The target was a DUF2922 domain-containing protein from Bacillaceae.

Target sequence: MKKIELKFENEEGKLVTISLDNPVEPVDEVAVNSAMDTIIAQNAFTSSGGDLVVKKSARIVERNVMDIEI

Starting nanobody sequence: QVQLVESGGGLVQAGGSLRLSCAASGATSSLEMMTWFRQAPGKEREFVAAVILKLNLTTYLPSVKGRFTISRDNAKNTVYLQMSSLKPEDTAVYYCGGNEYNPSRPRGGPDYWGQGTQVTVSS

In silico complex, binder last:
Amino acid sequence: MKKIELKFENEEGKLVTISLDNPVEPVDEVAVNSAMDTIIAQNAFTSSGGDLVVKKSARIVERNVMDIEI
Amino acid sequence: QVQLVESGGGLVQAGGSLRLSCAASGATSSLEMMTWFRQAPGKEREFVAAVILKLNLTTYLPSVKGRFTISRDNAKNTVYLQMSSLKPEDTAVYYCGGNEYNPSRPRGGPDYWGQGTQVTVSS
């Protein structure tokens, strides 16, 4: 299962990550960029270092697990 | 120019389920994100869940993750919050919020708010 990680910088300059589930690929870069701007404007994702203020990066992350029988 | 109306609240026993609806009308094609918030008596309003409409991407308050699901019906311009395994601490007025894309806007929360719907979870 893939996630998209949106990374922001808060008011203290620390990185904060918001993860969202089930991104459709290929990713619409314009839509991701506008969503990050909207997340900052909404100001609902307060961190211990203050509000989110700067967009830093976005990436798709996938975790794969295979159990090894013993 | 966008109106949001919440419905589906009520009284439910702990462990029960409710589905909240947020119906959007007006210039709904301008919306980029829809969000559920809640406010319990004597507490500040808190984020619950959001959906980014163009991407159908969702995110949740950690304490409700796995119990609540936000979804959208594109044909009806309606966003839902399916709540399950409800606890007394989920008791609150639930609000739907909506945002348009506006990169020049200062921080200030949703551009549009509904009037709220009461959810009460009895022990």

All structures and binding effects described here were computed, not measured.

The first candidate, L57A+G109I (numbered sequentially along the chain), improved predicted binding. In CDR2, Leu57 had rested against the target's Ile4, Leu20 and Pro23, and the smaller alanine kept the latter two. In CDR3, Ile109 lost glycine's backbone hydrogen bonds to target Ala41 and Gln42, and some nearby packing went too. In return, binder Leu55 gained a backbone hydrogen bond to target Val24, and framework Lys65 a salt bridge to target Asp21. Alanine may have let CDR2 settle closer, though neither change was tested alone. This became the current lead.

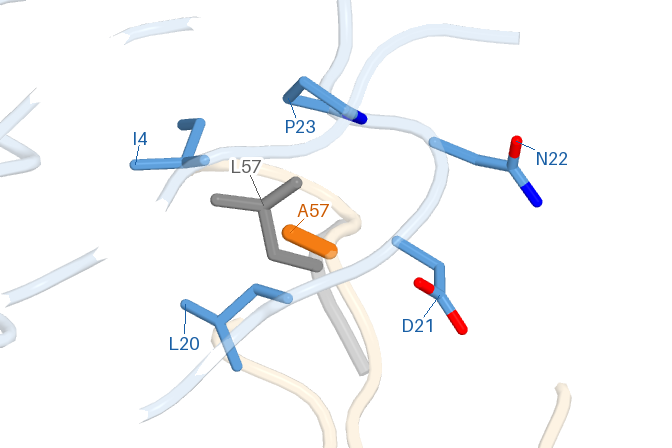
L57A beside target Ile4, Leu20 and Pro23, with the old side chain in gray, the new one in orange and target residues in blue. Throughout, dashed lines are the polar contacts of just the one model drawn; the text counts only contacts that most of the models share.

With N99G+Y101I, computed binding went down. Both CDR3 residues had made hydrogen bonds, Asn99 to target Gln42 and Tyr101 to Asp37 on the target's helix. Glycine and isoleucine have no polar side chain to offer and only grazed the surface. The bond from binder Thr35 to target Gln42 also disappeared.

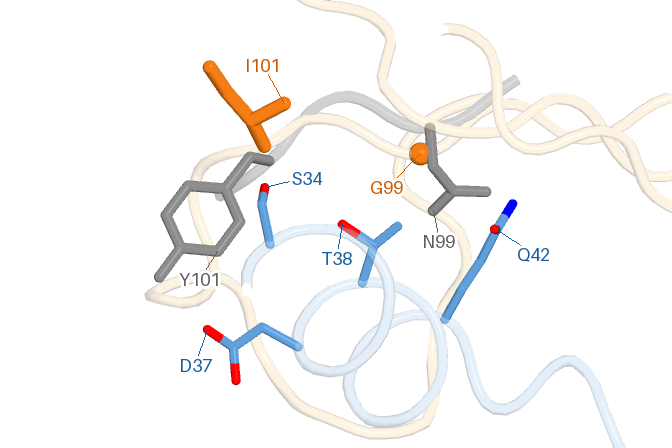
N99G+Y101I with target Ser34, Asp37, Thr38 and Gln42.

I52F+A57K was predicted to bind far worse than the current lead. Binder Ile52 and Ala57 had covered a hydrophobic patch formed by target Leu20, Pro23 and Ala35. The candidate could not be placed reliably, so its contacts were unknown, but a bulky ring and a long, charged side chain may have been too much for that patch.

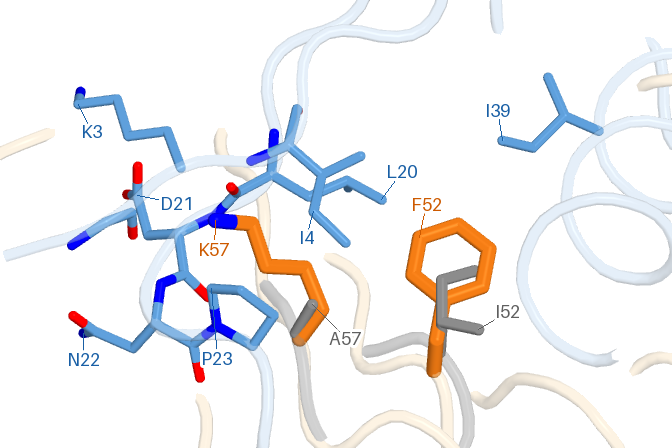
I52F+A57K laid onto the earlier design's pose, near target Ile4, Leu20, Pro23 and Ile39.

Predicted affinity was lower for Y101Q+G108M. Although polar, glutamine did not reproduce tyrosine's hydrogen bond or packing with target Asp37. Met108 lost the backbone hydrogen bond that glycine had made to target Ala41, and binder Met33 lost contact with target Gln42. Either change could have been responsible.

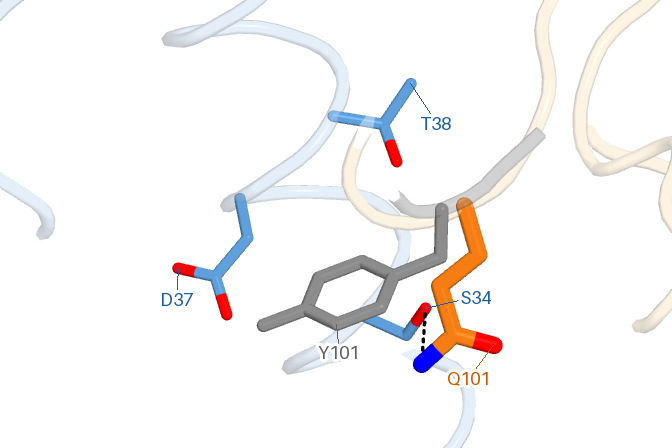
Y101Q next to target Ser34, Asp37 and Thr38.

K54F+Y101L sharply reduced predicted binding, and no trustworthy bound arrangement emerged. In the current lead, Lys54 of CDR2 lay against target Ala31 while Tyr101 bonded to target Asp37. Leucine cannot make that bond, but its effect could not be separated from that of the new phenylalanine.

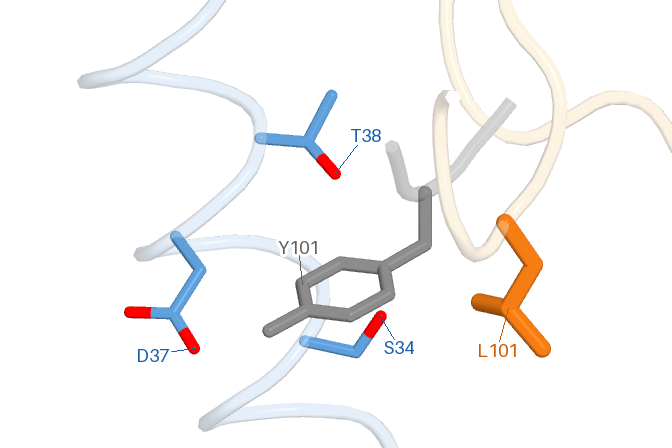
Y101L alongside target Ser34, Asp37 and Thr38.

T58N+E100Y left predicted binding essentially unchanged. Binder position 58 held target Asp21 through a backbone-to-backbone hydrogen bond, which asparagine preserved. In CDR3, Glu100 had only brushed target Thr38, and tyrosine found no lasting partner. New packing from CDR2 onto target Val24 and Ile18 brought no net benefit, and the current lead stayed.

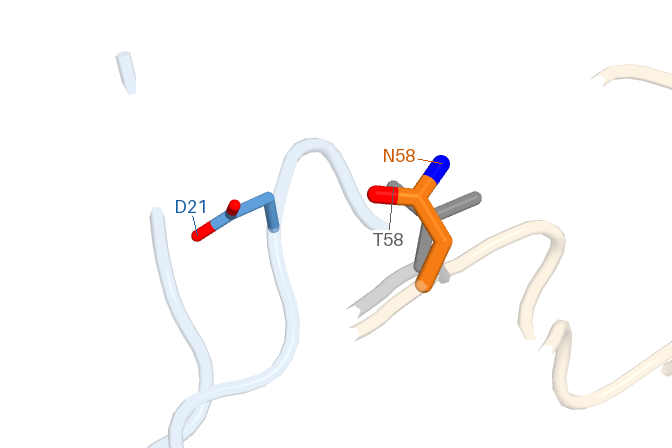
T58N beside target Asp21.

K54S+L55G was far inferior by the score. Binder Lys54 and Leu55 had both touched target Ala31, with the leucine also covering Val32 at the start of that helix. Shrinking both probably removed this nonpolar cover, and glycine may have loosened the backbone that bonded to target Val24. The modelled complex was too uncertain to confirm either idea.

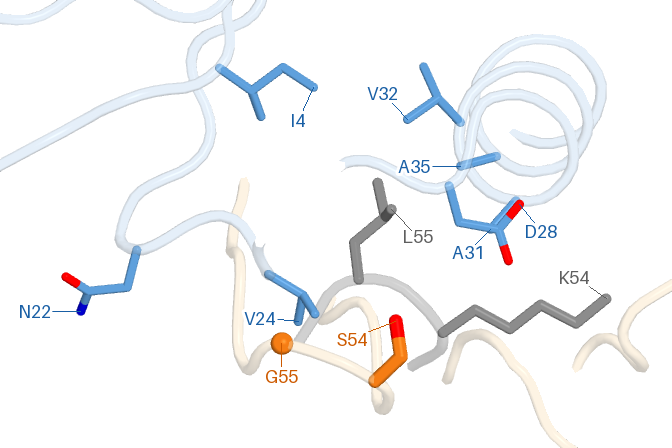
K54S+L55G near target Val24, Ala31, Val32 and Ala35.

For T59L+P106L, computed binding stayed about level. In CDR2, Leu59 gave up threonine's hydrogen bond to the backbone of target Ser19 and added target Ile18 to its contacts with Leu20 and Phe45, possibly an even trade. Binder position 106 remained at the fringe, near target Ala41, while framework Phe47 regained contact with target Ala44. Neither change was kept.

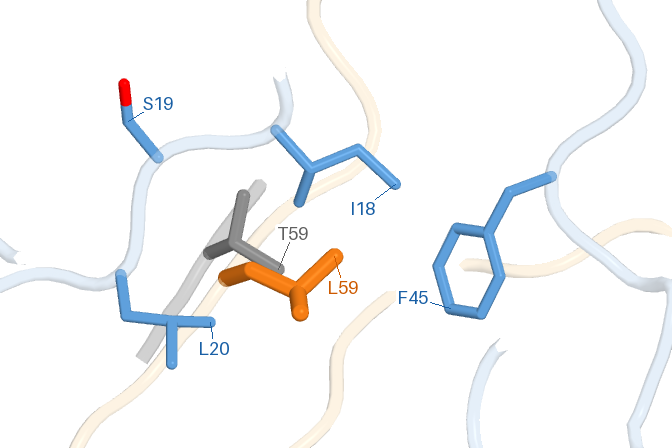
T59L among target Ile18, Ser19, Leu20 and Phe45.

Predicted affinity was much lower with E32N+M33S, which yielded no dependable placement. In CDR1, Glu32 had hydrogen-bonded to target Ser34, Thr38 and the backbone of Ala35, while Met33 lay against target Thr38 and Gln42. The shorter replacements probably could not reach the helix in the same way.

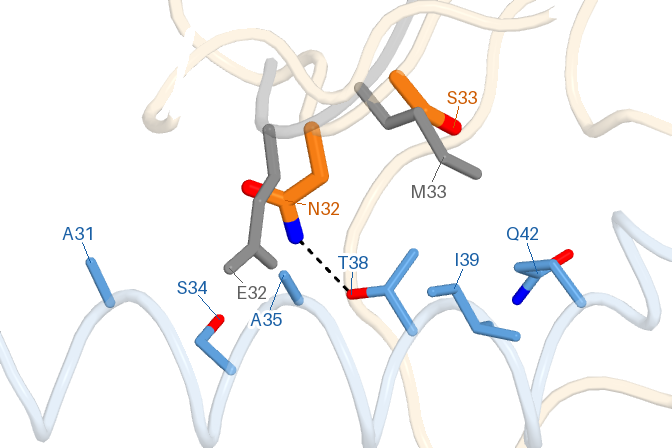
E32N+M33S with target Ser34, Ala35, Thr38 and Gln42.

L55I+T58N was predicted to bind worse. The contacts did not explain why: Ile55 still touched target Ala31 and Val32, both positions kept their backbone hydrogen bonds, and binder Ile52 even gained contact with target Ile39. Since T58N had appeared in a neutral pair, suspicion fell tentatively on isoleucine, which branches closer to the backbone than leucine does.

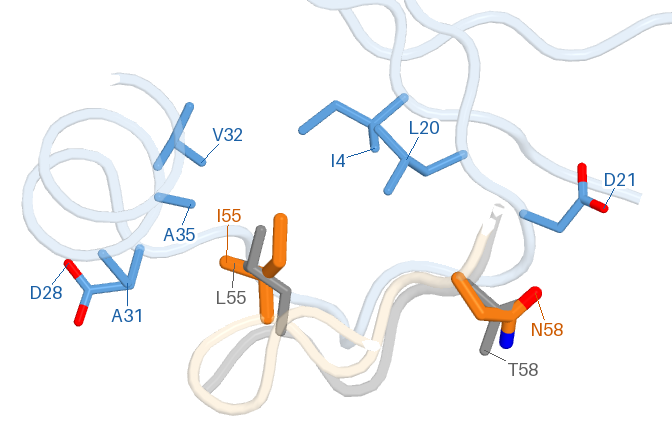
L55I+T58N near target Asp21, Ala31 and Val32.

A50L+T58N made little difference to predicted affinity and was not carried forward. The larger Leu50 in CDR2 reached target Phe45, which alanine had hardly touched, but binder Thr59 lost its contact with the same residue. One contact seemed simply to replace another. Asn58 again kept the backbone bond to target Asp21.

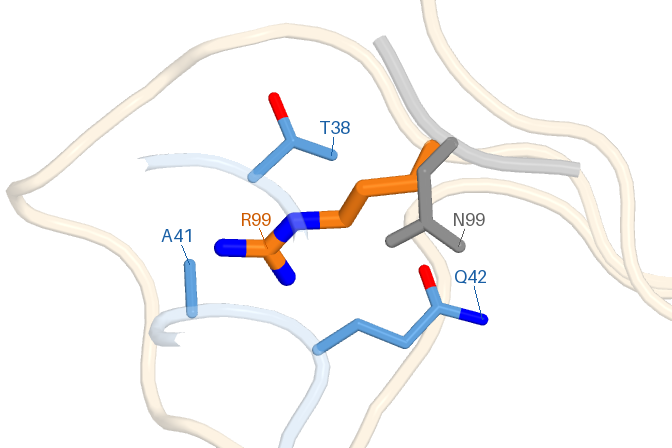
N99R beside target Thr38, Ala41 and Gln42.

That caption belongs to a candidate that was tried just before A50L+T58N: T59P+N99R, for which computed binding fell steeply against the same current lead. Binder Thr59 had bonded to the backbone of target Ser19 and touched Leu20 and Phe45, while binder Asn99 sat against target Thr38 and bonded to Gln42. Proline may have distorted the end of CDR2, or arginine crowded the helix, but there was no reliable complex to inspect.

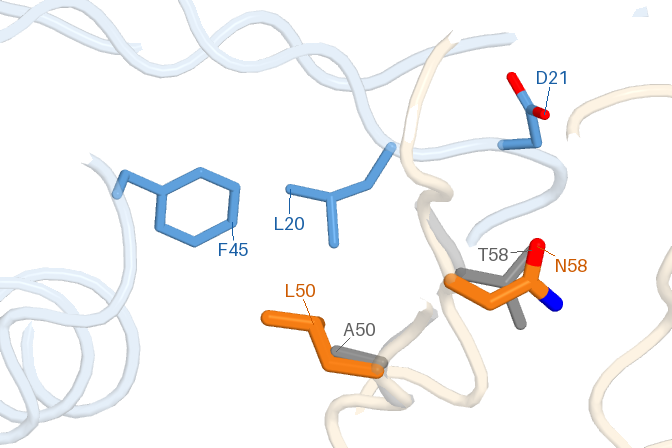
A50L+T58N with target Leu20, Asp21 and Phe45.

R107P+G108R was inferior by the score. Binder Arg107 had touched target Ala41 and hydrogen-bonded to the backbone of target Leu52, whereas proline made no stable contact. Arg108 lost glycine's backbone bond to target Ala41 and only skimmed the surface. An arginine one position along apparently could not substitute.

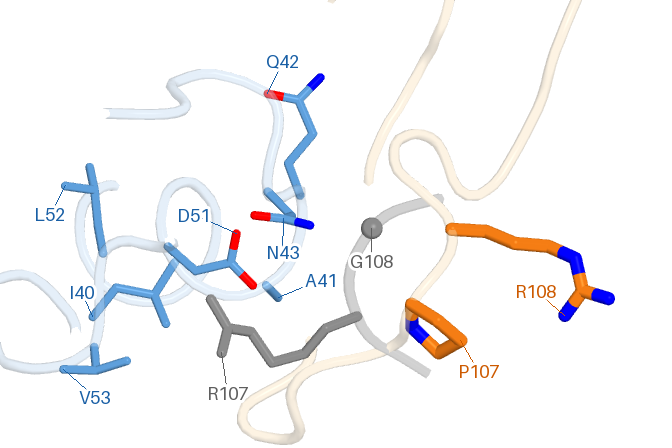
R107P+G108R near target Ala41, Gln42, Asp51 and Leu52.

P106K+I109G greatly improved predicted binding. Restoring glycine at binder position 109 recovered a backbone hydrogen bond to target Ala41, while Lys106, like proline, scarcely met the target. Binder Met33 and Phe47 gained packing on target Phe45 and Ala44 respectively, and Arg107 formed a salt bridge with target Glu11, although Asn99 lost its bond to target Gln42. Removing the bulky isoleucine plausibly let CDR3 fit better, but lysine may also have contributed. Both changes entered the current lead.

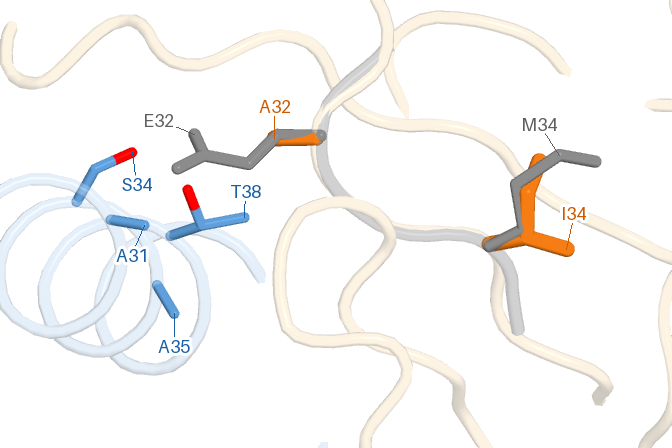
E32A+M34I near target Ala31, Ser34, Ala35 and Thr38.

E32A+M34I, tried just before that pair, reduced predicted binding relative to the L57A+G109I lead. Alanine erased Glu32's hydrogen bonds to target Ser34, Ala35 and Thr38, and new CDR2 contacts with target Ile39 and Val24 did not compensate. Binder position 34 had no steady contact in either form, making the glutamate the likelier cause, though an effect within the nanobody remained possible.

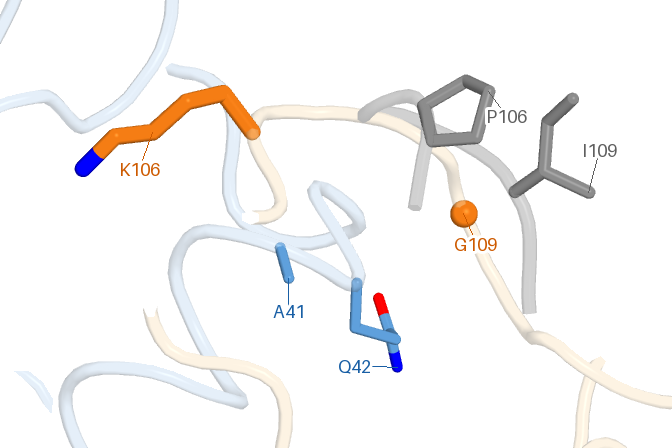
P106K+I109G beside target Ala41 and Gln42.

Computed binding went up when N99D+G109P was added to the lead carrying Lys106 and Gly109. Asp99 exchanged asparagine's packing for a hydrogen bond to target Gln42. Pro109 lost the backbone bond to target Ala41, but binder Gly108 gained one to target Asn43, and Arg107 reached target Ala41 and the backbone of Phe45. The binder lost Thr35's bond to target Gln42, Met33's contact with target Ile39 and the salt bridge to target Glu11. Proline may have held the loop in a shape that helped its neighbors, though its effect was not isolated. This became the current lead.

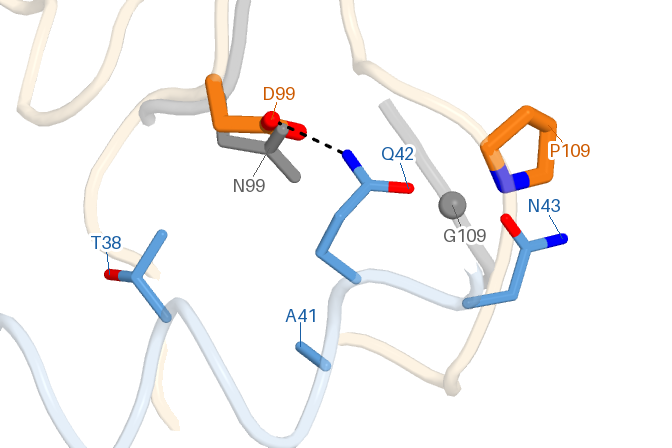
N99D+G109P with target Thr38, Ala41, Gln42 and Asn43.

K106P+P109S lowered predicted affinity. Neither binder position made much direct contact before or after, yet Arg107 and Gly108 lost their bonds to the backbone of target Phe45 and Asn43, and Met33 left target Phe45. Regained contacts with target Thr38 and Gln42 did not make up for it, suggesting that one or both positions acted through loop shape.

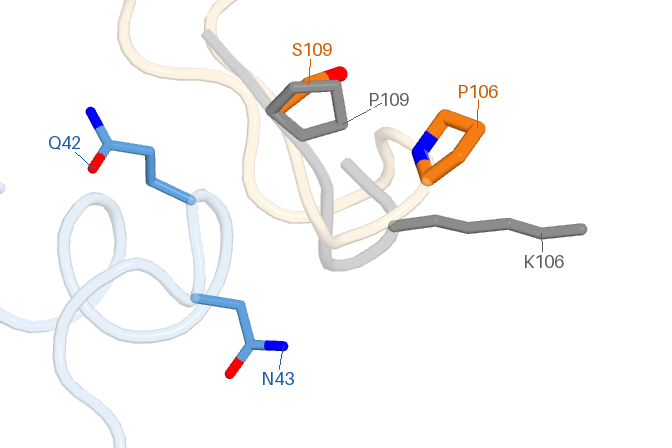
K106P+P109S next to target Gln42 and Asn43.

The best design overall carried L57A+N99D+P106K+G109P and was predicted to bind far better than the starting nanobody, with a confidently modelled interface.

Final sequence: QVQLVESGGGLVQAGGSLRLSCAASGATSSLEMMTWFRQAPGKEREFVAAVILKLNATTYLPSVKGRFTISRDNAKNTVYLQMSSLKPEDTAVYYCGGDEYNPSRKRGPPDYWGQGTQVTVSS

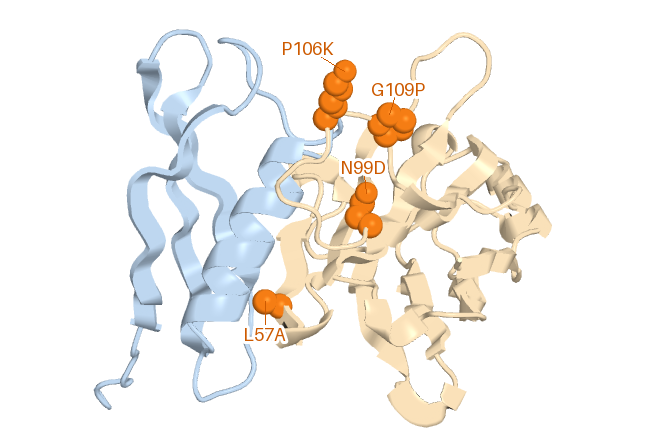
The whole final complex, with the target in pale blue, the binder in pale orange and side chains that differ from the start as orange spheres.

The predictions favored a binder that met the target's helix and the loop after it with well-placed polar groups: Glu32 for target Ser34 and Thr38, Tyr101 for target Asp37, and Asp99 or Asn99 for target Gln42. They also favored nonpolar cover from binder Met33, Phe47, Ile52, Leu55 and a small Ala57 over target Leu20, Pro23, Ala31, Val32 and Phe45. In CDR3, the preferred arrangement had Arg107 reaching target Asp51 and Gly108 bonding to the target's backbone, flanked by Lys106 and Pro109.

Binder positions 50, 58 and 100 tolerated the replacements tried in neutral pairs, as did position 59 with leucine. Because changes came in pairs, the warnings were tentative, but the predictions disfavored shortening residues 32 and 33 or 54 and 55, replacing Tyr101 or Gly108, putting bulk and charge at 52 and 57, and combining proline at 59 with arginine at 99.